Substitutions in a minibinder against a ribbon-helix-helix protein

The target is a ribbon-helix-helix domain-containing protein from Alphaproteobacteria.

Target sequence: MTGTIVKRSIEIAGHRTSISLEDAFWAALKDIAAIEGKTLRALIAEIDSSRGGTNLSSAIRLRVLAHYRHP

Starting binder sequence: EEEEEEEEEEEEEEEEERRLRRFMELHSVAMNTYKRAKENGNEDEEGEDYREMAREALSSAEKYLKRVKDPELRKALKEFIKALREFLKEIS

Modelled complex:
């Protein structure tokens, strides 16, 4: 997996939102959604609603990292 | 029953190793992404979040080091811990 950031567009709560993530983080986010029994869109929407002032792509990275820090 | 028990232990060990490698990979990628953002002048808005991330990762990595037996994984983990400490010094 490269560290190349890939820009992806997704609709969240009626708005198109751009997400810039490395492939490794995108893959990990999909795995987490599957583990939690949610769609990818639903998981991203949850992160978006709770992120406060943090950039969405960064909030996603931090959420993924927290998942893998806790066994 | 012994064969089943050994197979379950082997599968659990493999999953733990996979999870540990992903833990190290993802945090290493995140550190590089932040360092590039810092070079471009964007680091101040997210700096404390990344410092907390690295501190938590260091704590987790030290716990892993107590449990991991495989020499190659232990070496990789020690190098990762060193990278985390260096990252914290650079962004502090």
């Amino acid at each position: 997996m490269t560290g190349t950031i890939v820009k992806r567009s997704i609709e969240i709560a009626g708005h198109r939102t751009s997400i810039s993530l490395e492939d490794a983080f995108w893959a990990a986010l999909k795995d987490i959604a599957a583990i939690e029994g949610k769609t990818l869109r639903a998981l991203i929407a949850e992160i978006d609603s709770s992120r406060g002032g943090t950039n969405l792509s960064s909030a996603i990275r931090l959420r993924v990292l927290a998942h893998y820090r806790h066994p | 029953e012994e064969e089943e028990e050994e197979e379950e232990e082997e599968e659990e060990e493999e999953e733990e190793e996979r999870r540990l490698r992903r833990f190290m990979e993802l945090h290493s990628v995140a550190m590089n992404t932040y360092k590039r953002a810092k070079e471009n002048g964007n680091e101040d808005e997210e700096g404390e979040d990344y410092r907390e991330m690295a501190r938590e990762a260091l704590s987790s990595a030290e716990k892993y080091l107590k449990r991991v037996k495989d020499p190659e994984l232990r070496k990789a983990l020690k190098e990762f811990i060193k990278a985390l400490r260096e990252f914290l010094k650079e962004i502090s």

Every structure here is a prediction, and every binding outcome is inferred from those predictions rather than measured.

1. Arg22His/Ala30Val, in the binder's first helix, sharply lowers predicted affinity. Arg22 lies against target Ala28 and Tyr68, hydrogen-bonds to that tyrosine and forms a salt bridge with target Asp31; the shorter histidine keeps only the packing against Tyr68. Val30 retains alanine's contacts with target Phe25 and Leu65 and also reaches Arg61. Lost polar contacts or crowding by the branched valine could be responsible. The starting sequence remains the working design.

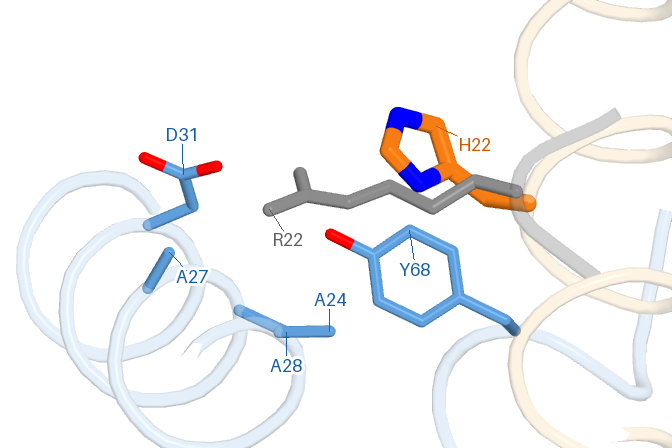
Arg22His is shown with the old side chain in gray, the new one in orange, and target residues including Ala28, Asp31 and Tyr68 in blue. Only one of the repeated predictions is pictured each time, with dashes for its possible hydrogen bonds; the text goes by what most predictions agree on, which may be fewer bonds.

2. His27Tyr/Val29Tyr is predicted to weaken binding and is dropped. On the first helix, Tyr27 stays against target Leu65 and hydrogen-bonds to its backbone, but gives up histidine's packing and hydrogen bond with target Arg69. Tyr29 leaves target Glu22 and Phe25 for Thr2, Gly3 and Ala24, and binder Ala30 loses Phe25 too. Poorer coverage of that aromatic ring may contribute.

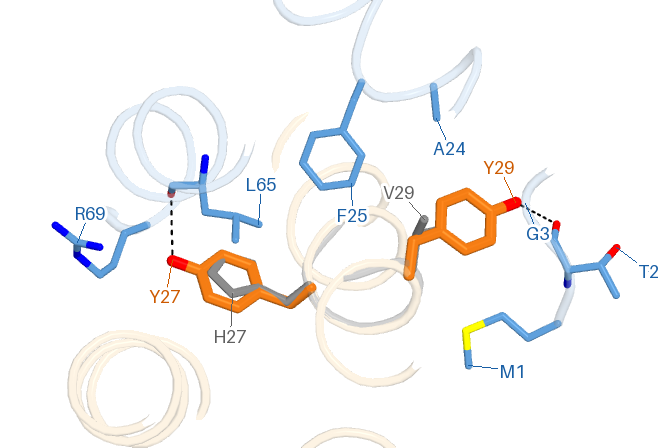
His27Tyr/Val29Tyr is shown with target Thr2, Gly3, Ala24, Phe25, Leu65 and Arg69.

3. Leu26Phe/Thr33Tyr is far less likely to bind, by the model, and is discarded. In the working design's first helix, Leu26 nestles among target Ala24, Phe25, Ala28 and Tyr68, while Thr33 hydrogen-bonds to target Glu22. The variant cannot be placed reliably on the target, so its contacts are unknown. One or both rings may be too large.

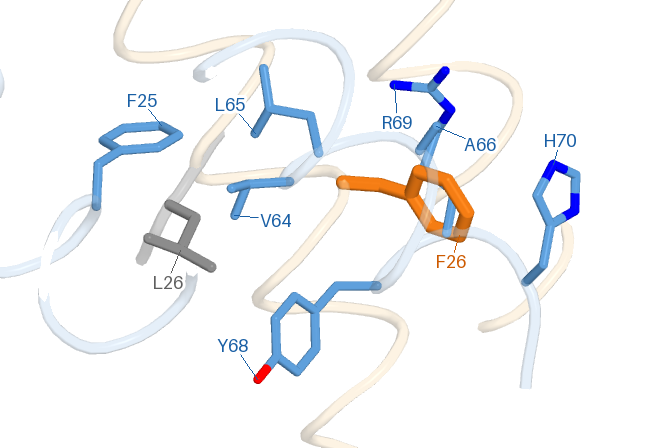
Leu26Phe is overlaid on the earlier design's pose, near target Phe25, Val64, Leu65 and Tyr68.

4. With Phe23Tyr/His27Trp, predicted affinity increases. Tyr23 keeps phenylalanine's contacts with target Tyr68 and Arg69 and adds Leu65. One turn along the first helix, Trp27 rests on the same leucine, although histidine's contacts with target Arg69 disappear. Binder Tyr50 also comes against target Leu62. Fuller burial of these leucines plausibly helps, but neither substitution can be credited alone. Both enter the working design.

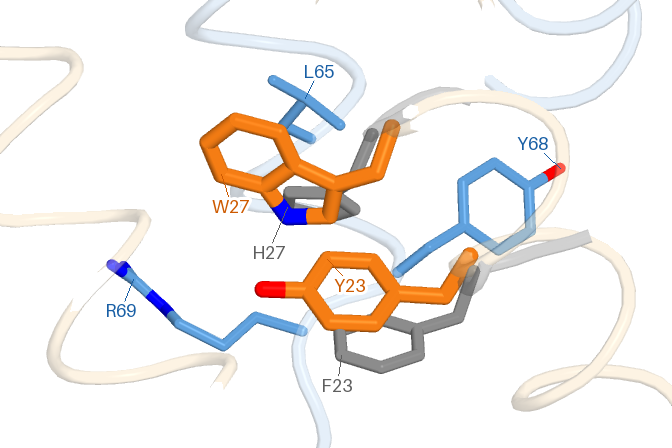
Phe23Tyr/His27Trp is shown beside target Leu65, Tyr68 and Arg69.

5. Tyr23Ala/Asp49Gln leaves predicted binding essentially unchanged and is not kept. Ala23 only grazes target Tyr68, where tyrosine spans Leu65, Tyr68 and Arg69. On the second helix, Gln49 meets target Leu62 as aspartate does. New contacts from binder Arg19 to target Pro71 and from binder Tyr50 to target Leu65 may offset the missing ring.

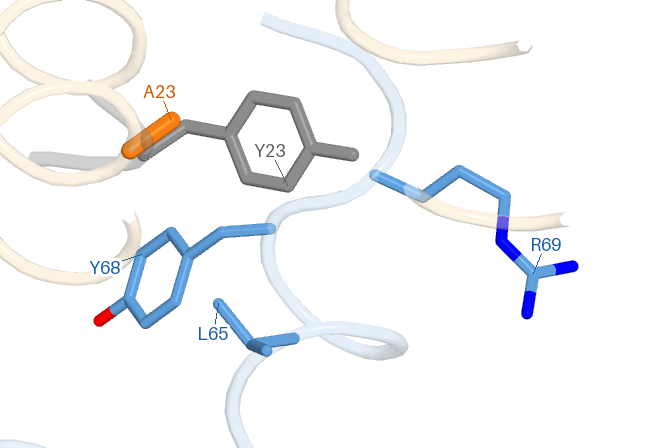
Tyr23Ala is shown with target Leu65, Tyr68 and Arg69.

6. For Arg22Met/Val29His, predicted affinity is about the same, and the working design stands. Met22 touches target Tyr68 but loses the hydrogen bond to it, along with the Ala28 contact and the Asp31 salt bridge. His29 takes valine's place against target Glu22 and Phe25. Arginine's polar contacts seem dispensable here, which casts some suspicion on Ala30Val in step 1.

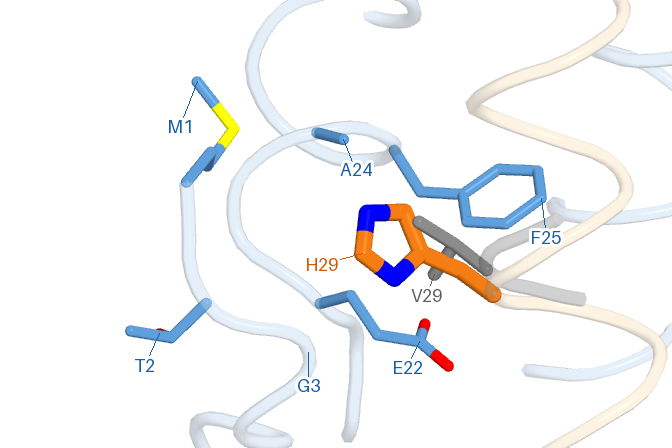
Val29His is shown near target Glu22, Ala24 and Phe25.

7. Glu25Ala/Val29Gln makes no clear difference to predicted binding and is set aside. On the first helix, Glu25 only brushes target Ala24, so little is lost when alanine makes no lasting contact. Gln29 keeps target Glu22 and trades Phe25 for Gly3, suggesting that this position can accept a polar side chain and need not touch the ring.

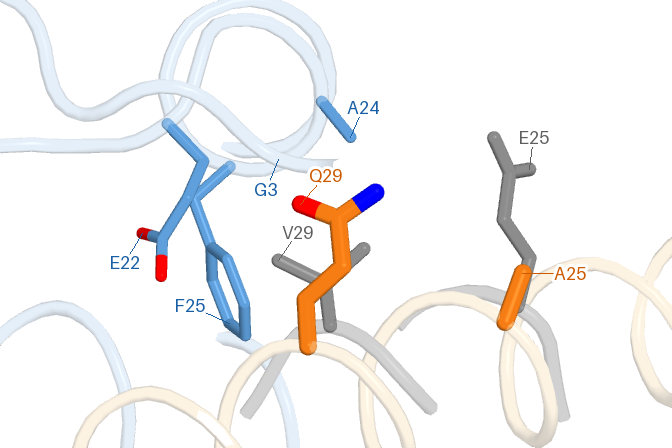
Glu25Ala/Val29Gln is shown with target Gly3, Glu22, Ala24 and Phe25.

8. Glu46Met/Met53Ile, on the second helix, is about as likely to bind as the working design, by the model. Glu46 lies against target Thr54 and Ser58, whereas Met46 merely skims Ser58 and Arg61. Ile53 preserves methionine's contacts with target Leu65 and Ala66. Binder Asp49 gains a hydrogen bond to target Thr54 and binder Tyr50 reaches target Leu65, perhaps balancing the loss. Neither substitution is retained.

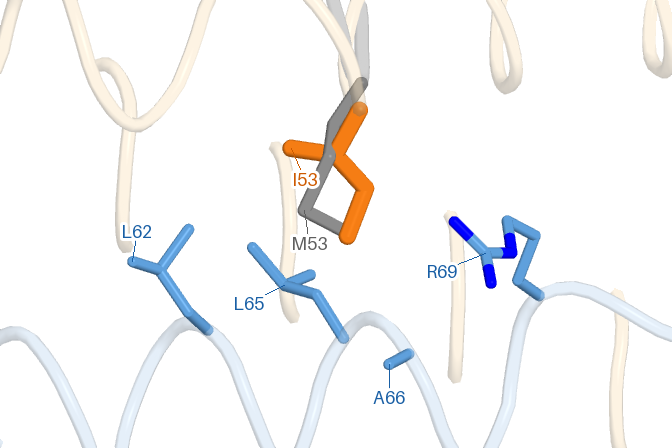
Met53Ile is shown among target Leu62, Leu65, Ala66 and Arg69.

9. Tyr23Leu/Val29Ile reduces predicted binding and is dropped. Leu23 holds target Tyr68 but loses Leu65 and Arg69, while Ile29 keeps valine's contacts with target Glu22 and Phe25. Binder Leu26 also loses a contact with target Val64. Thinner hydrophobic packing is a possible cause, but alanine at position 23 is tolerated in step 5, so removal of the ring is not a sufficient explanation.

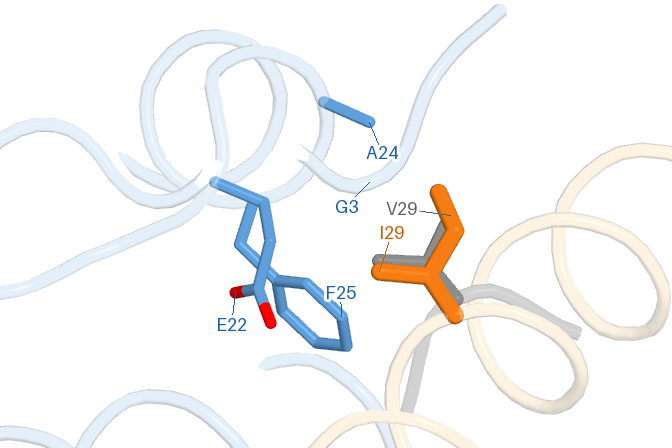
Val29Ile is shown with target Gly3, Glu22, Ala24 and Phe25.

10. After Tyr50Met/Arg67Pro, predicted affinity holds roughly level, and the working design is unaltered. On the second helix, Met50 makes only glancing contact with target Leu62, which tyrosine rests against. Pro67 loses arginine's faint contact with target His70. Proline usually disrupts helices, yet no net penalty appears for this pair.

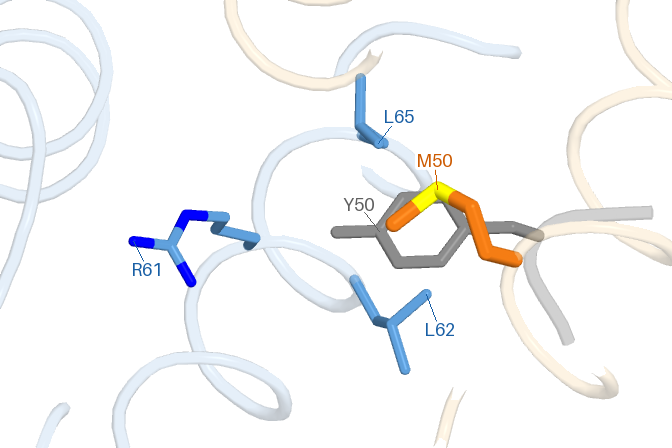
Tyr50Met is shown beside target Arg61, Leu62 and Leu65.

11. With Glu16Met/Val29Ile, predicted binding is about unchanged, and neither is carried forward. Binder position 16, on the first helix, exchanges a marginal contact with target His70 for one with Pro71. Ile29 keeps target Glu22 and Phe25 and adds Thr2. Its tolerance here suggests that the loss in step 9 comes from Leu23 or from that particular combination.

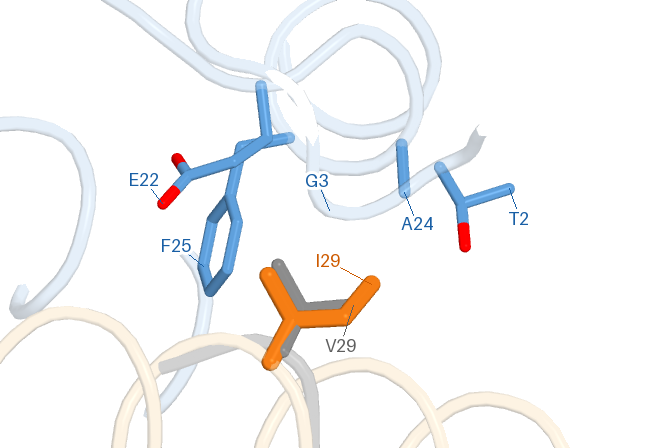
Val29Ile is shown with target Thr2, Glu22 and Phe25.

12. Arg22Leu/Glu25Val has little effect on predicted affinity and is not adopted. Leu22 retains only packing against target Tyr68, and Val25 loses glutamate's light touch on target Ala24. As in step 6, a nonpolar side chain against the tyrosine appears adequate without the salt bridge to target Asp31.

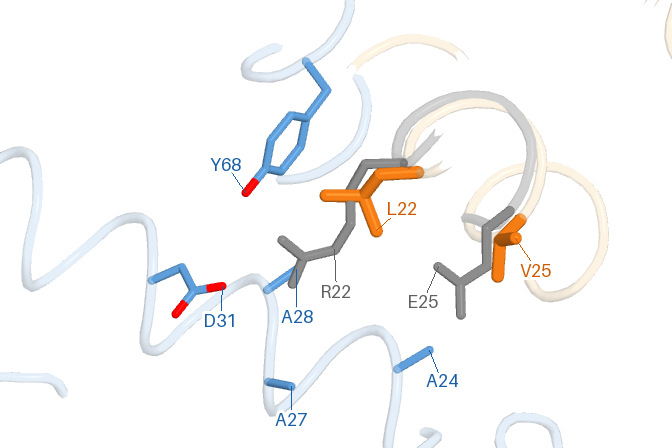
Arg22Leu/Glu25Val is shown with target Ala24, Ala28, Asp31 and Tyr68.

13. Met53Ser/Tyr64Arg, on the second helix, is predicted to strengthen binding. Ser53 gives up methionine's packing against target Leu65 and Ala66 and only grazes Leu62 and Arg69. Arg64 just reaches target Pro71, where tyrosine has no stable contact. These contacts hardly explain the gain. Elsewhere, however, binder Asp49 gains a hydrogen bond to target Thr54, and binder Ser60 meets target Arg69 and hydrogen-bonds to its backbone. The pair may let the helix settle more favorably, and both join the working design.

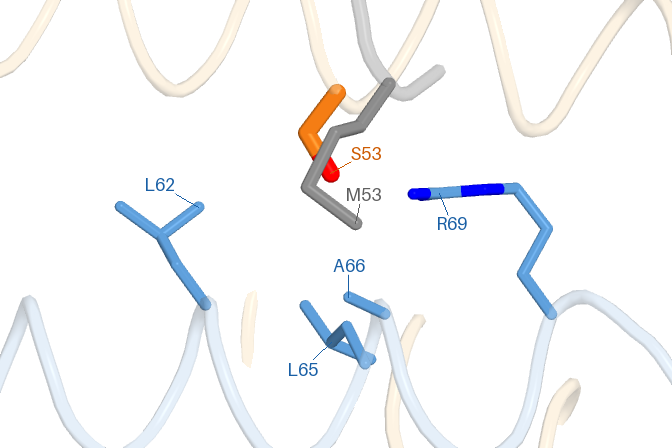
Met53Ser is shown among target Leu62, Leu65, Ala66 and Arg69.

14. Tyr23Leu/Glu56Arg gives about the same predicted affinity as the new working design and is not kept. Leu23 contacts target Tyr68 and Arg69 but loses Leu65. On the second helix, Arg56 still touches target Arg69, but places a like charge where glutamate forms a salt bridge. Binder Ser60 loses its hold on that arginine, while binder Arg19 gains a hydrogen bond to target His67. The contacts do not readily explain why the cost is so small.

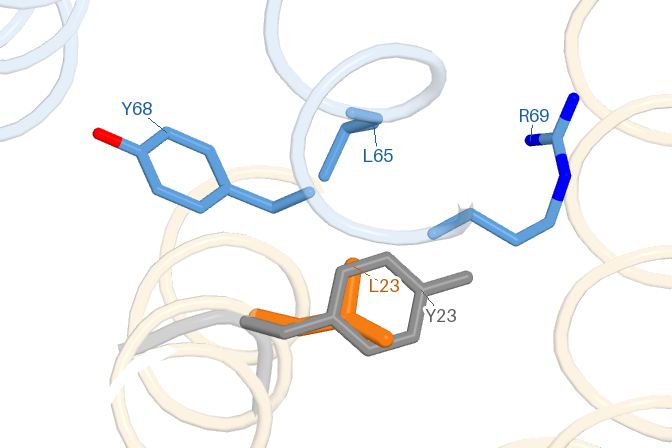
Tyr23Leu is shown with target Leu65, Tyr68 and Arg69.

15. With Tyr50Phe/Ala57Asp, predicted affinity decreases steeply, and the pair is discarded. Phe50 keeps tyrosine's contact with target Leu62. On the second helix, Ala57 scarcely reaches target Arg69, whereas Asp57 packs against it and forms a salt bridge. Meanwhile binder Glu56 loses its own packing and bridge there, and binder Tyr23 loses target Leu65. The new charge may simply displace an existing partner while being costly to bury, though loss of the Tyr50 hydroxyl could also matter.

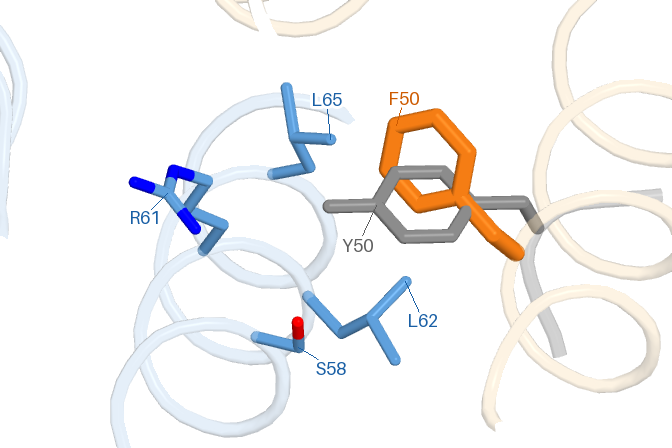
Tyr50Phe is shown near target Ser58, Arg61, Leu62 and Leu65.

16. Arg22Met/Ala61Thr is less likely to bind, by the model, so the working design stays. Met22 keeps none of arginine's contacts with target Ala28, Asp31 and Tyr68. Binder Arg19 and Ser60 lose their hydrogen bonds to the backbone of target His70 and Arg69, respectively, and binder Leu26 loses target Ala28. Neither residue at second-helix position 61 steadily touches the target. Since Met22 is tolerated in step 6, an indirect effect of Thr61 or the changed background may be involved.

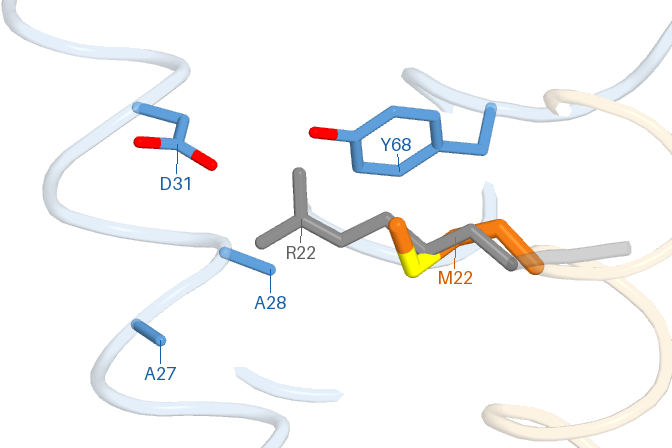
Arg22Met is shown with target Ala27, Ala28, Asp31 and Tyr68.

17. For Tyr23Phe/Glu46Leu, predicted affinity is lower, and neither is retained. Phe23 keeps target Tyr68 and Arg69 but trades Leu65 for Pro71, which binder Leu20 now touches too. Leu46 loses glutamate's packing against target Thr54 and Ser58 and its hydrogen bond to the serine. Binder Asp49 loses its bond to target Thr54, and binder Arg19 lets go of target Tyr68 and the His70 backbone. Loosening along both helices may account for the decline.

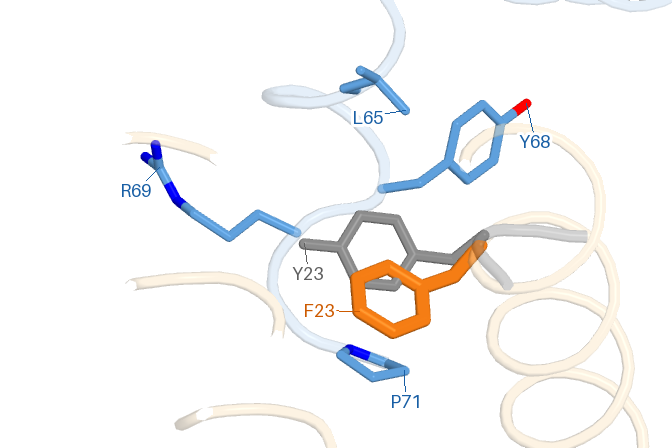
Tyr23Phe is shown beside target Leu65, Tyr68, Arg69 and Pro71.

18. Leu26Phe/Glu45Leu is predicted to weaken binding greatly and is dropped. Phe26 keeps target Phe25, Ala28 and Tyr68 but shifts from Ala24 to Val64 and Leu65. On the second helix, Leu45 loses only a faint contact with target Gly53. Binder Tyr23 gains target Pro71, but binder Arg19 loses target Tyr68 and its hydrogen bonds to the His67 and His70 backbone. Together with step 3, this suggests that a ring at position 26 distorts the fit.

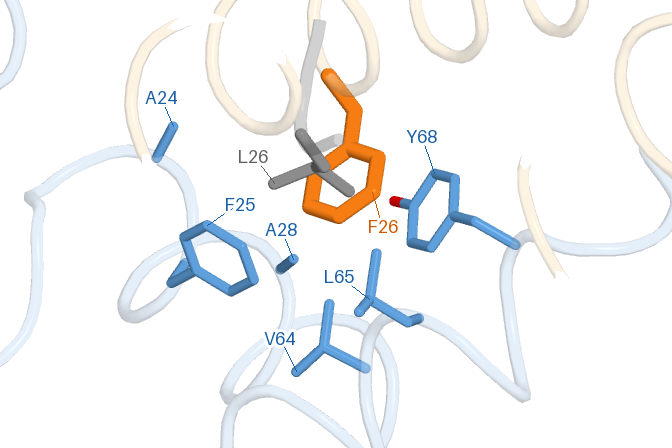
Leu26Phe is shown among target Ala24, Phe25, Ala28, Val64, Leu65 and Tyr68.

The best design comes from step 13 and carries Phe23Tyr/His27Trp/Met53Ser/Tyr64Arg. Its predicted affinity is far higher than that of the start, and its interface is modelled with confidence.

Final binder sequence: EEEEEEEEEEEEEEEEERRLRRYMELWSVAMNTYKRAKENGNEDEEGEDYRESAREALSSAEKRLKRVKDPELRKALKEFIKALREFLKEIS

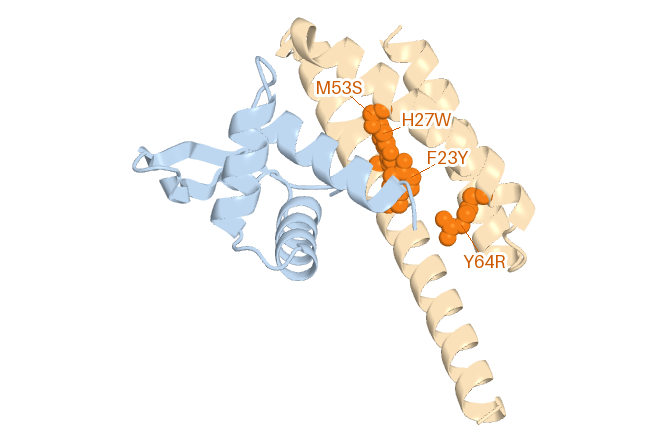
The final complex is shown with the target in pale blue, the binder in pale orange, and the side chains that differ from the start as orange spheres.

The predictions favor a first helix that covers the target's hydrophobic surface around Phe25, Leu65 and Tyr68, using leucine at binder position 26, a small alanine at 30, and Tyr23 paired with Trp27, although Tyr23 is sometimes replaceable. Polar contacts flank this patch: binder Arg19 holds the backbone of target His67 and His70, and binder Thr33 bonds to target Glu22. Binder Arg22 bridges to target Asp31, but methionine or leucine can serve in some backgrounds. Binder positions 25 and 29 accept several side chains.

On the second helix, the predictions favor Ser53 together with Arg64, and a largely polar face. Binder Glu46 and Asp49 hydrogen-bond to target Ser58 and Thr54, binder Glu56 and Ser60 engage target Arg69, and binder Tyr50 covers target Leu62. Several of these contacts can be lost without a clear predicted cost.

The clearest thing to avoid is phenylalanine at binder position 26. Valine at 30, aspartate at 57, threonine at 61, leucine at 46 and tyrosine at 27, 29 or 33 are also suspect, though each appears only alongside another substitution. An added contact or salt bridge is best judged by whether the surrounding interface survives it.